# Side-chain changes in a minibinder against a DUF7344 protein

The target is a DUF7344 domain-containing protein from Haladaptataceae.

Target sequence: MKTPNDQQTLSPDTVFDVLRNPRRQFVLAYLRQQNHPVTLTELARQTTAWEADVPVSEVDEESMKPVYTSLSHAQLPKLVDHGLLEYTSDDRRTVDTTGRMRILEADFDFTALVEPQRYYTE

Starting binder sequence: SRRRRRRRARKRLLRQLPRFLFRYIRENGDGDESSREVSRALEEILRLAENEEVDVEELWEELYRVVERGFSQ

Modelled complex:
């Protein structure tokens, strides 16, 4: 575990910029619940379902497109620029959280944003 | 519903963000009048956010204003 330094400390500007957008809040929460790299397509599907208040199985491709575009061009780059996410593939289609997310979680509980995973943890 | 869950999540963060900011000011602030005014505003937001009777979104707007004046720029 790394000790705090300028790159490992979250400033109020960073925390606020990250947390002010509910879509970014959900992306972080979902990635941490999965605890493994996730594709941009899966993120878009899950985010679309969350925002529309529908089951994931009911998400259609037309409703996903604007979410995918927003994630690809705006939201994920911002989270990567803040060091909270990293791209885990050369084509930037897979992402995972970084160790800085651990710092954010010390002060913020995101669990209410995501569905319990079928009431089973294993 | 997910709308109600989203509102609860925003209320939880409304309680957590002022605490993070208040701690940050204590550890990094200069103790000047501007820092004390921001701290007082954050304490009041935190106190109100612990009551079920307040408008959560109105407090988020107040929090944004406090942070913008005290930490942004």
């Amino acid at each position: 575990m790394k000790t705090p330094n300028d790159q490992q400390t979250l400033s109020p500007d960073t925390v606020f910029d990250v947390l002010r957008n509910p879509r970014r809040q959900f992306v972080l929460a979902y990635l941490r619940q999965q605890n493994h790299p996730v594709t941009l397509t899966e993120l878009a599907r899950q985010t679309t379902a969350w925002e529309a208040d529908v089951p994931v199985s009911e998400v259609d491709e037309e409703s996903m497109k604007p979410v995918y575009t927003s994630l690809s061009h705006a939201q994920l780059p911002k989270l990567v620029d803040h060091g909270l996410l990293e791209y885990t593939s050369d084509d930037r289609r897979t992402v995972d959280t970084t160790g800085r997310m651990r710092i954010l979680e010390a002060d913020f509980d995101f669990t209410a944003l995501v569905e319990p995973q079928r009431y089973y943890t294993e | 519903s997910r709308r109600r869950r989203r509102r609860r999540a925003r209320k939880r963060l409304l309680r957590q963000l002022p605490r993070f900011l208040f701690r940050y000011i204590r550890e990094n602030g200069d103790g000047d009048e501007s820092s004390r005014e921001v701290s007082r505003a954050l304490e009041e937001i935190l106190r109100l956010a612990e009551n079920e009777e307040v408008d959560v979104e109105e407090l988020w707007e107040e929090l944004y204003r406090v942070v913008e004046r005290g930490f942004s720029q």

All structures and binding effects described here are computed, not measured.

Step 1. With phenylalanine in place of Arg6, on the binder's first helix, engagement with the target likely remains steady. The arginine packs against target Trp50 and hydrogen-bonds to the backbone of Trp50 and Glu51. The ring gives up those bonds and touches target Pro22, Trp50 and Leu113, apparently an even trade of polar for nonpolar contact. The starting design remains the running best.

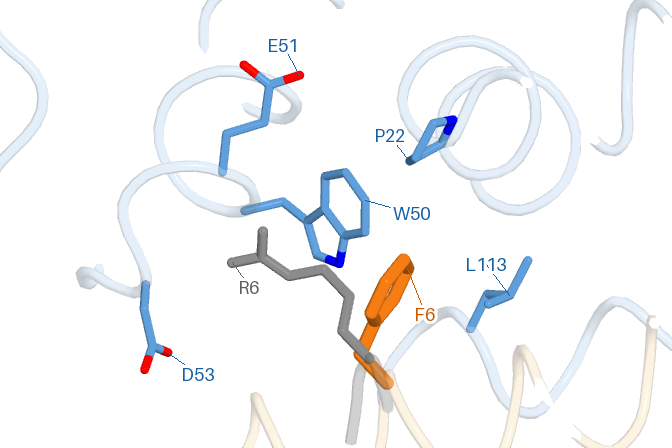
Phenylalanine (orange) in place of binder Arg6 (gray), with target Pro22, Trp50, Glu51 and Leu113 in blue. These views use one predicted model apiece and draw its polar contacts as dashes; the description keeps to bonds found in a majority of the models.

Step 2. Valine in place of Leu13 and tyrosine in place of Asn28, both on the first helix: no predicted change in binding. Position 13 exchanges target Gln25 and Phe108 for Phe110. Tyr28 reaches target Pro4 and Thr9, where the asparagine has no stable partner, while binder Arg2 and Arg6 each lose a hydrogen bond to the target backbone. Neither change is kept.

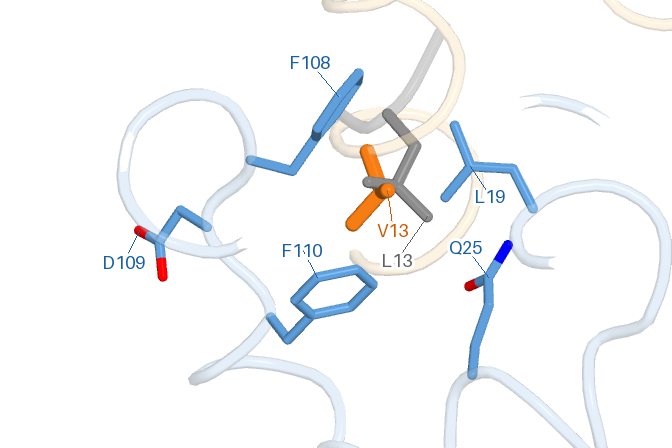
Valine in place of binder Leu13, with target Gln25, Phe108 and Phe110.

Step 3. According to the structural model, glycine in place of Ser72, in the binder's terminal loop, leaves binding unaffected. The serine's hydrogen bond to target Asp13 disappears without replacement, which suggests that it contributes little. The running best stays as it is.

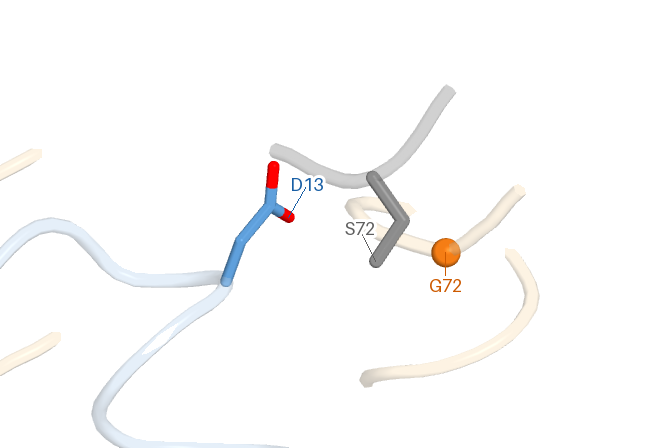
Glycine in place of binder Ser72, with target Asp13.

Step 4. With lysine in place of Arg23 and threonine in place of Ser72, engagement likely holds steady. Lys23, on the first helix, preserves the positive charge and the salt bridge to target Asp107. Thr72 only grazes target Asp13, so that hydrogen bond again looks dispensable. The pair is not retained.

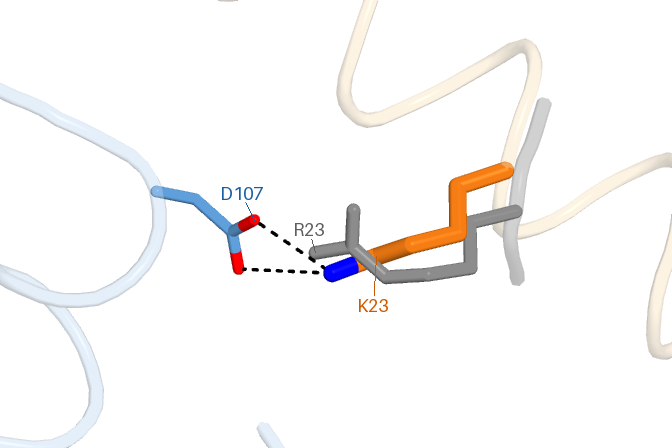
Lysine in place of binder Arg23, with target Asp107.

Step 5. Tryptophan in place of Tyr24 and glutamate in place of Tyr64: a better binder, by prediction. Trp24 offers a broader ring to target Pro12, which the tyrosine also contacts. On the third helix, Glu64 keeps the contact with target Phe16 and turns simple packing against target Arg20 into a salt bridge. Either could account for the gain. Both enter the running best.

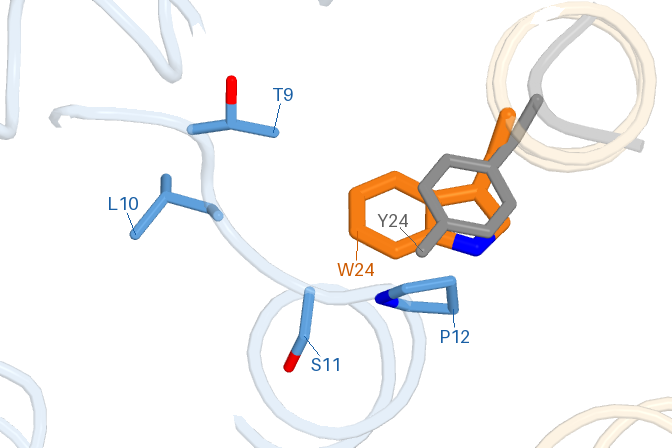
Tryptophan in place of binder Tyr24, with target Thr9, Leu10, Ser11 and Pro12.

Step 6. In the model, valine in place of Leu13, now made alone, increases binding. The leucine rests against target Gln25 and Phe108, whereas the valine only brushes Leu19, Gln25 and Leu113. Binder Arg12 gains contact with target Leu113, and binder Leu17 with target Val15, so the shorter side chain may let its neighbors settle closer. The neutral result in step 2 involves a different background and an accompanying change. Val13 is carried forward.

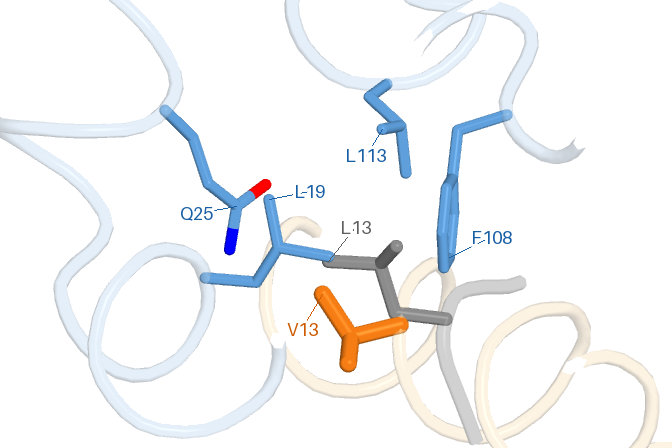
Valine in place of binder Leu13, with target Leu19, Gln25, Phe108 and Leu113.

Step 7. With phenylalanine in place of Trp60, on the third helix, engagement likely fades. Both rings lie against target Phe16 and Arg20, and the phenylalanine adds Leu19. However, the binder shifts, and its Arg5, Arg6 and Leu17 lose packing with target Asp53, Pro22 and Val15, respectively. The larger ring may be needed to hold the helices in position. Trp60 stays.

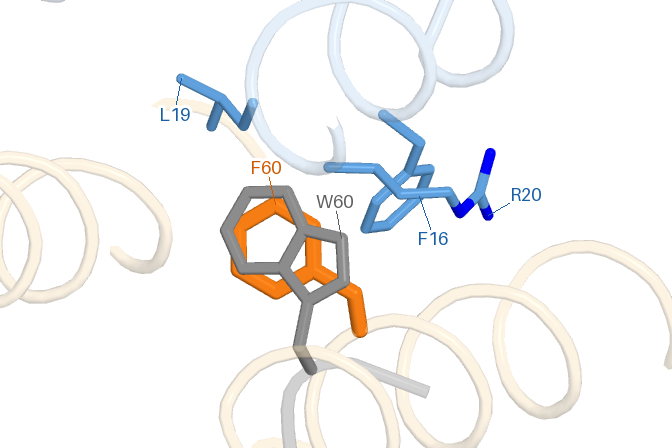
Phenylalanine in place of binder Trp60, with target Phe16, Leu19 and Arg20 and the old binder overlaid on the new pose.

Step 8. Glycine in place of Arg2, valine in place of Arg6 and serine in place of Leu21: stronger predicted binding. All three shrink side chains on the first helix. Position 2 loses only a glancing contact with target Glu51, while Val6 still meets target Pro22 and Ser21 still meets target Pro12. Binder Phe20 gains target Leu10, and binder Val67 gains target Asp13. Less bulk may allow a closer fit, though no single change can be credited. All three join the running best.

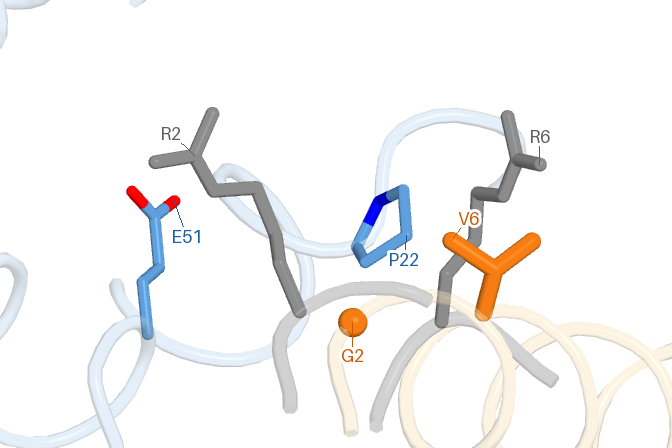
Valine in place of binder Arg6 and glycine in place of Arg2, with target Pro22 and Glu51.

Step 9. According to the model, asparagine in place of Arg10, valine in place of Leu17 and alanine in place of Val56 sharply decrease binding. Arg10, on the first helix, has no lasting target contact, but Asn10 touches target Pro22 and hydrogen-bonds to Gln25. Val17 keeps target Phe16 and Phe108 but loses Val15, and position 56 stays off the interface. The binder moves, separating its Phe20 from target Leu10 and its Ser21 from target Pro12. The set is discarded.

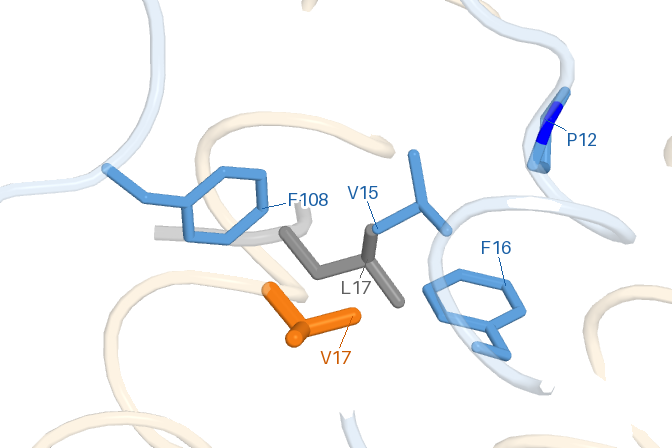
Valine in place of binder Leu17, with target Pro12, Val15, Phe16 and Phe108.

Step 10. With asparagine in place of Arg10 alone, engagement likely fades steeply. Asn10 gains target Pro22, but the pose shifts. Binder Arg5 loses its hydrogen bond to the backbone of target Glu51, and binder Leu17 and Phe20 lose target Val15 and Leu10. This change could by itself explain step 9, although Arg10's contacts do not reveal why it matters. The arginine stays.

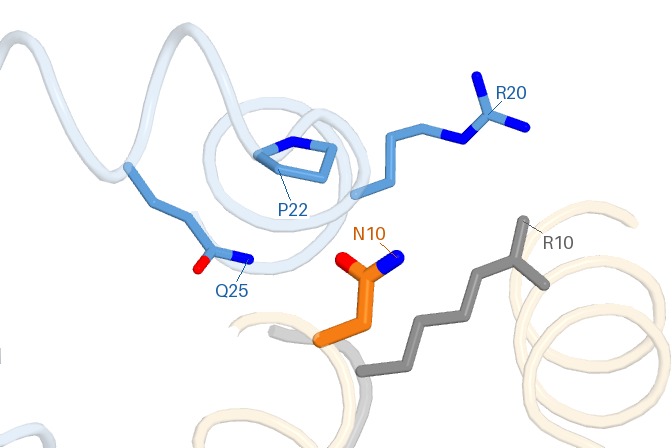
Asparagine in place of binder Arg10, with target Arg20, Pro22 and Gln25.

Step 11. Tryptophan in place of Val67, on the third helix: a much worse binder, as predicted by the model. The valine sits against target Asp13 and Phe16. The tryptophan keeps Phe16, packs against target Pro12 and hydrogen-bonds to its backbone, but binder Ser21 loses Pro12 and binder Phe20 loses target Leu10. The bulky ring probably crowds a patch that the first helix already covers. Val67 is retained.

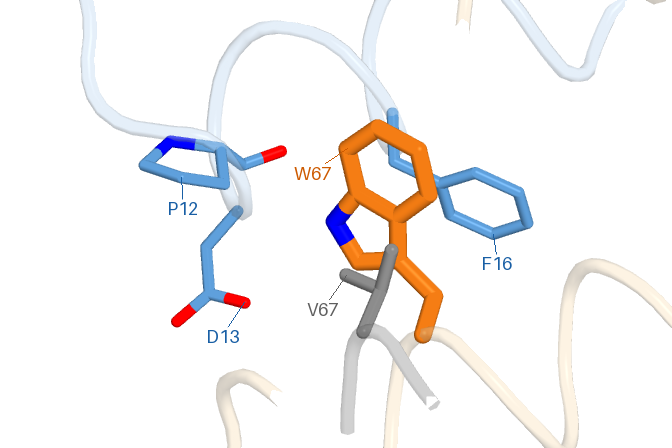
Tryptophan in place of binder Val67, with target Pro12, Asp13 and Phe16.

Step 12. The model indicates that isoleucine in place of Leu17 and serine in place of Phe71 greatly decrease binding. Ile17 keeps target Phe16 and Phe108 and exchanges Val15 for Leu19. On the third helix, Phe71 covers target Pro12 and Asp13, whereas the small, polar serine scarcely reaches Asp13. The pose also shifts. Loss of the ring is a plausible cause, but the two effects are not separated. Neither change is kept.

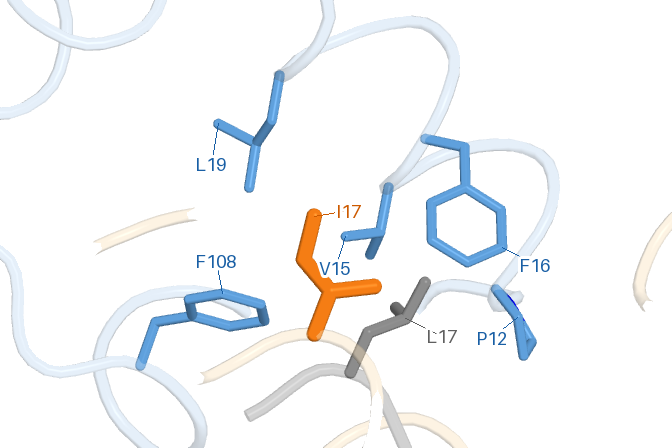
Isoleucine in place of binder Leu17, with target Val15, Phe16, Leu19 and Phe108.

Step 13. With glutamine in place of Arg12, valine in place of Leu17 and methionine in place of Ser21, engagement likely remains steady. Gln12 keeps target Leu113 and Met21 keeps target Pro12, while Val17 holds target Val15 and Phe108 but loses Phe16. These first-helix positions appear to accept some variation, at least together, which further points to Asn10 as the liability in step 9. The running best is unchanged.

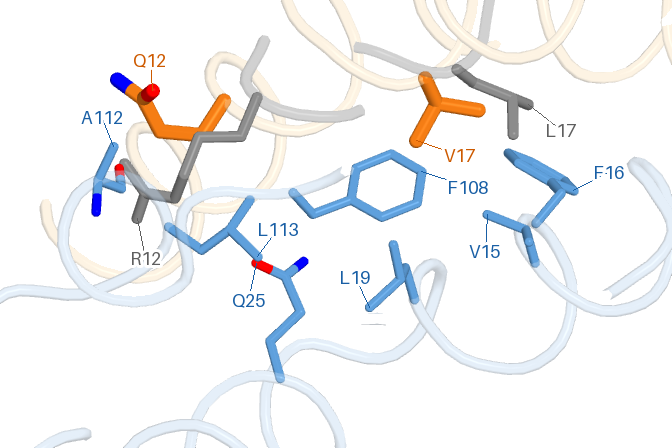
Valine in place of binder Leu17 and glutamine in place of Arg12, with target Val15, Phe16, Phe108 and Leu113.

Step 14. Serine in place of Arg8, on the first helix: improved predicted binding. Neither side chain has a persistent target contact, and the only new interaction is a hydrogen bond from binder Arg12 to target Gln25. The effect is presumably indirect, perhaps through reduced charge repulsion within this arginine-rich helix. Ser8 enters the running best.

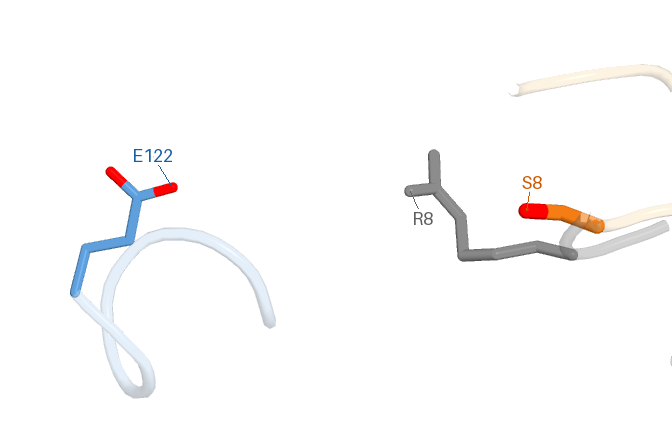
Serine in place of binder Arg8, with target Glu122.

Step 15. According to the model, asparagine in place of Arg10 on this updated background strongly decreases binding. Asn10 contacts target Pro22 and hydrogen-bonds to Gln25, and the pose shifts. Binder Ala9 loses Pro22, while binder Arg5 leaves target Glu51 for a salt bridge with Asp53. The new polar contacts apparently do not offset the displacement. The change is dropped.

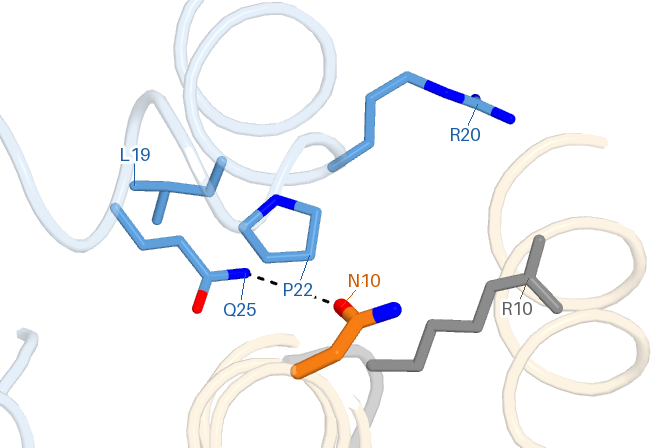
Asparagine in place of binder Arg10, with target Leu19, Arg20, Pro22 and Gln25.

Step 16. With asparagine in place of Arg10, arginine in place of Lys11 and arginine in place of Glu50, engagement likely falls off sharply. Binder positions 11 and 50, the latter on the second helix, make no stable target contact before or after. Asn10 again meets target Pro22 and Gln25 in a shifted pose, so the added positive charge brings no evident rescue. None is kept.

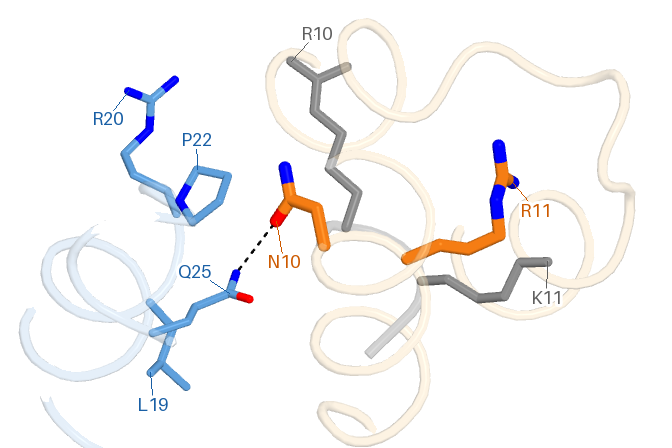
Asparagine in place of binder Arg10 and arginine in place of Lys11, with target Arg20, Pro22 and Gln25.

Step 17. Asparagine in place of Arg10, leucine in place of Glu62 and proline in place of Arg65: far weaker predicted binding. Both third-helix positions stay clear of the target, while Asn10 and Arg5 repeat the rearrangement of step 15. Proline may also disturb the helix, but Asn10 suffices to explain a large loss. The running best stands.

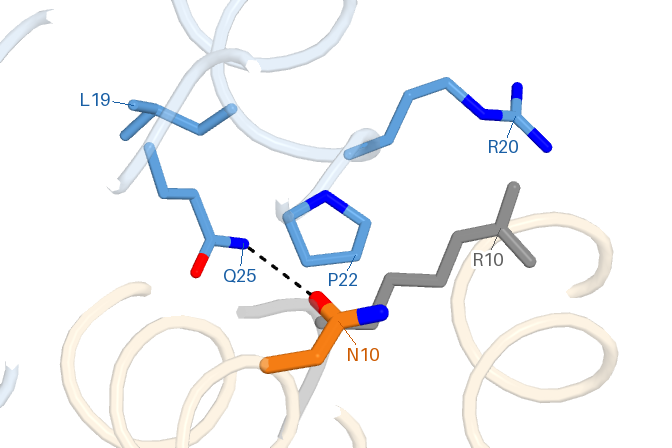
Asparagine in place of binder Arg10, with target Arg20, Pro22 and Gln25 and the old binder overlaid on the new pose.

Step 18. In the model, asparagine in place of Arg10 and aspartate in place of Glu61 decrease binding by a wide margin. Asp61, on the third helix, forms a salt bridge with target Arg20 that the glutamate lacks. Even so, Asn10 again meets target Pro22 and Gln25, the pose shifts, and binder Arg5 and Ala9 lose target Glu51 and Pro22. Neither change is retained.

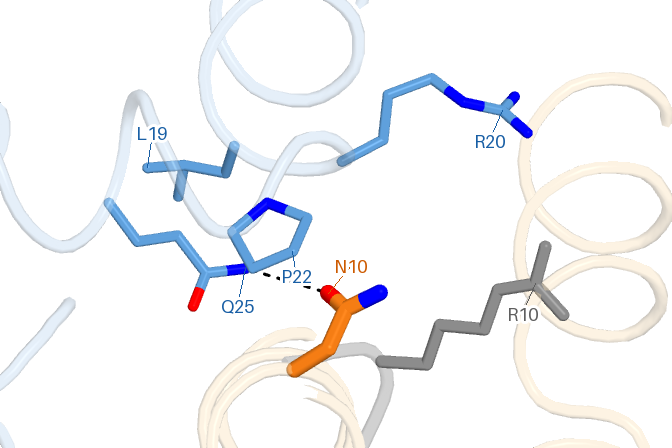
Asparagine in place of binder Arg10, with target Leu19, Arg20, Pro22 and Gln25.

The best design overall comes from step 14 and carries Gly2, Val6, Ser8, Val13, Ser21, Trp24 and Glu64. Its interface is modelled with confidence, and it is predicted to bind far better than the starting design.

Final binder sequence: SGRRRVRSARKRVLRQLPRFSFRWIRENGDGDESSREVSRALEEILRLAENEEVDVEELWEELERVVERGFSQ

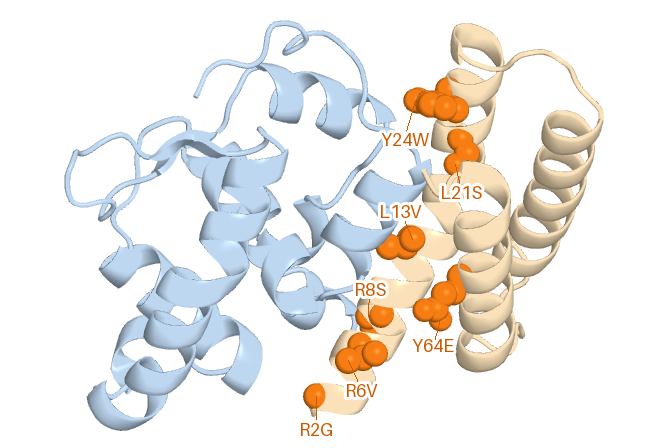
The final complex, with the target in pale blue, the binder in pale orange and side chains that differ from the start as orange spheres.

The predictions favor nonpolar cover over target Pro12, Val15, Phe16 and Phe108. On the binder's first helix, this comes from aliphatic Leu17 and aromatic Phe20 and Trp24. On the third, it comes from a large ring at 60, Leu63, a compact side chain at 67 and Phe71. Around this core, the favored design pairs an acid at binder position 64 with target Arg20 and a base at 23 with target Asp107. Binder Arg5, Arg12 and Gln16 add hydrogen bonds to target Glu51, Gln25 and Asp109, respectively. Small side chains are preferred at binder positions 8 and 13 and suit 2, 6 and 21 in combination, while position 72 is tolerant.

The predictions disfavor asparagine in place of Arg10, tryptophan in place of Val67, phenylalanine in place of Trp60, and the pairing of Ile17 with Ser71. Each adds a local contact while costing others along the first helix, so the modelled fit of the whole binder appears to matter more than any one new contact.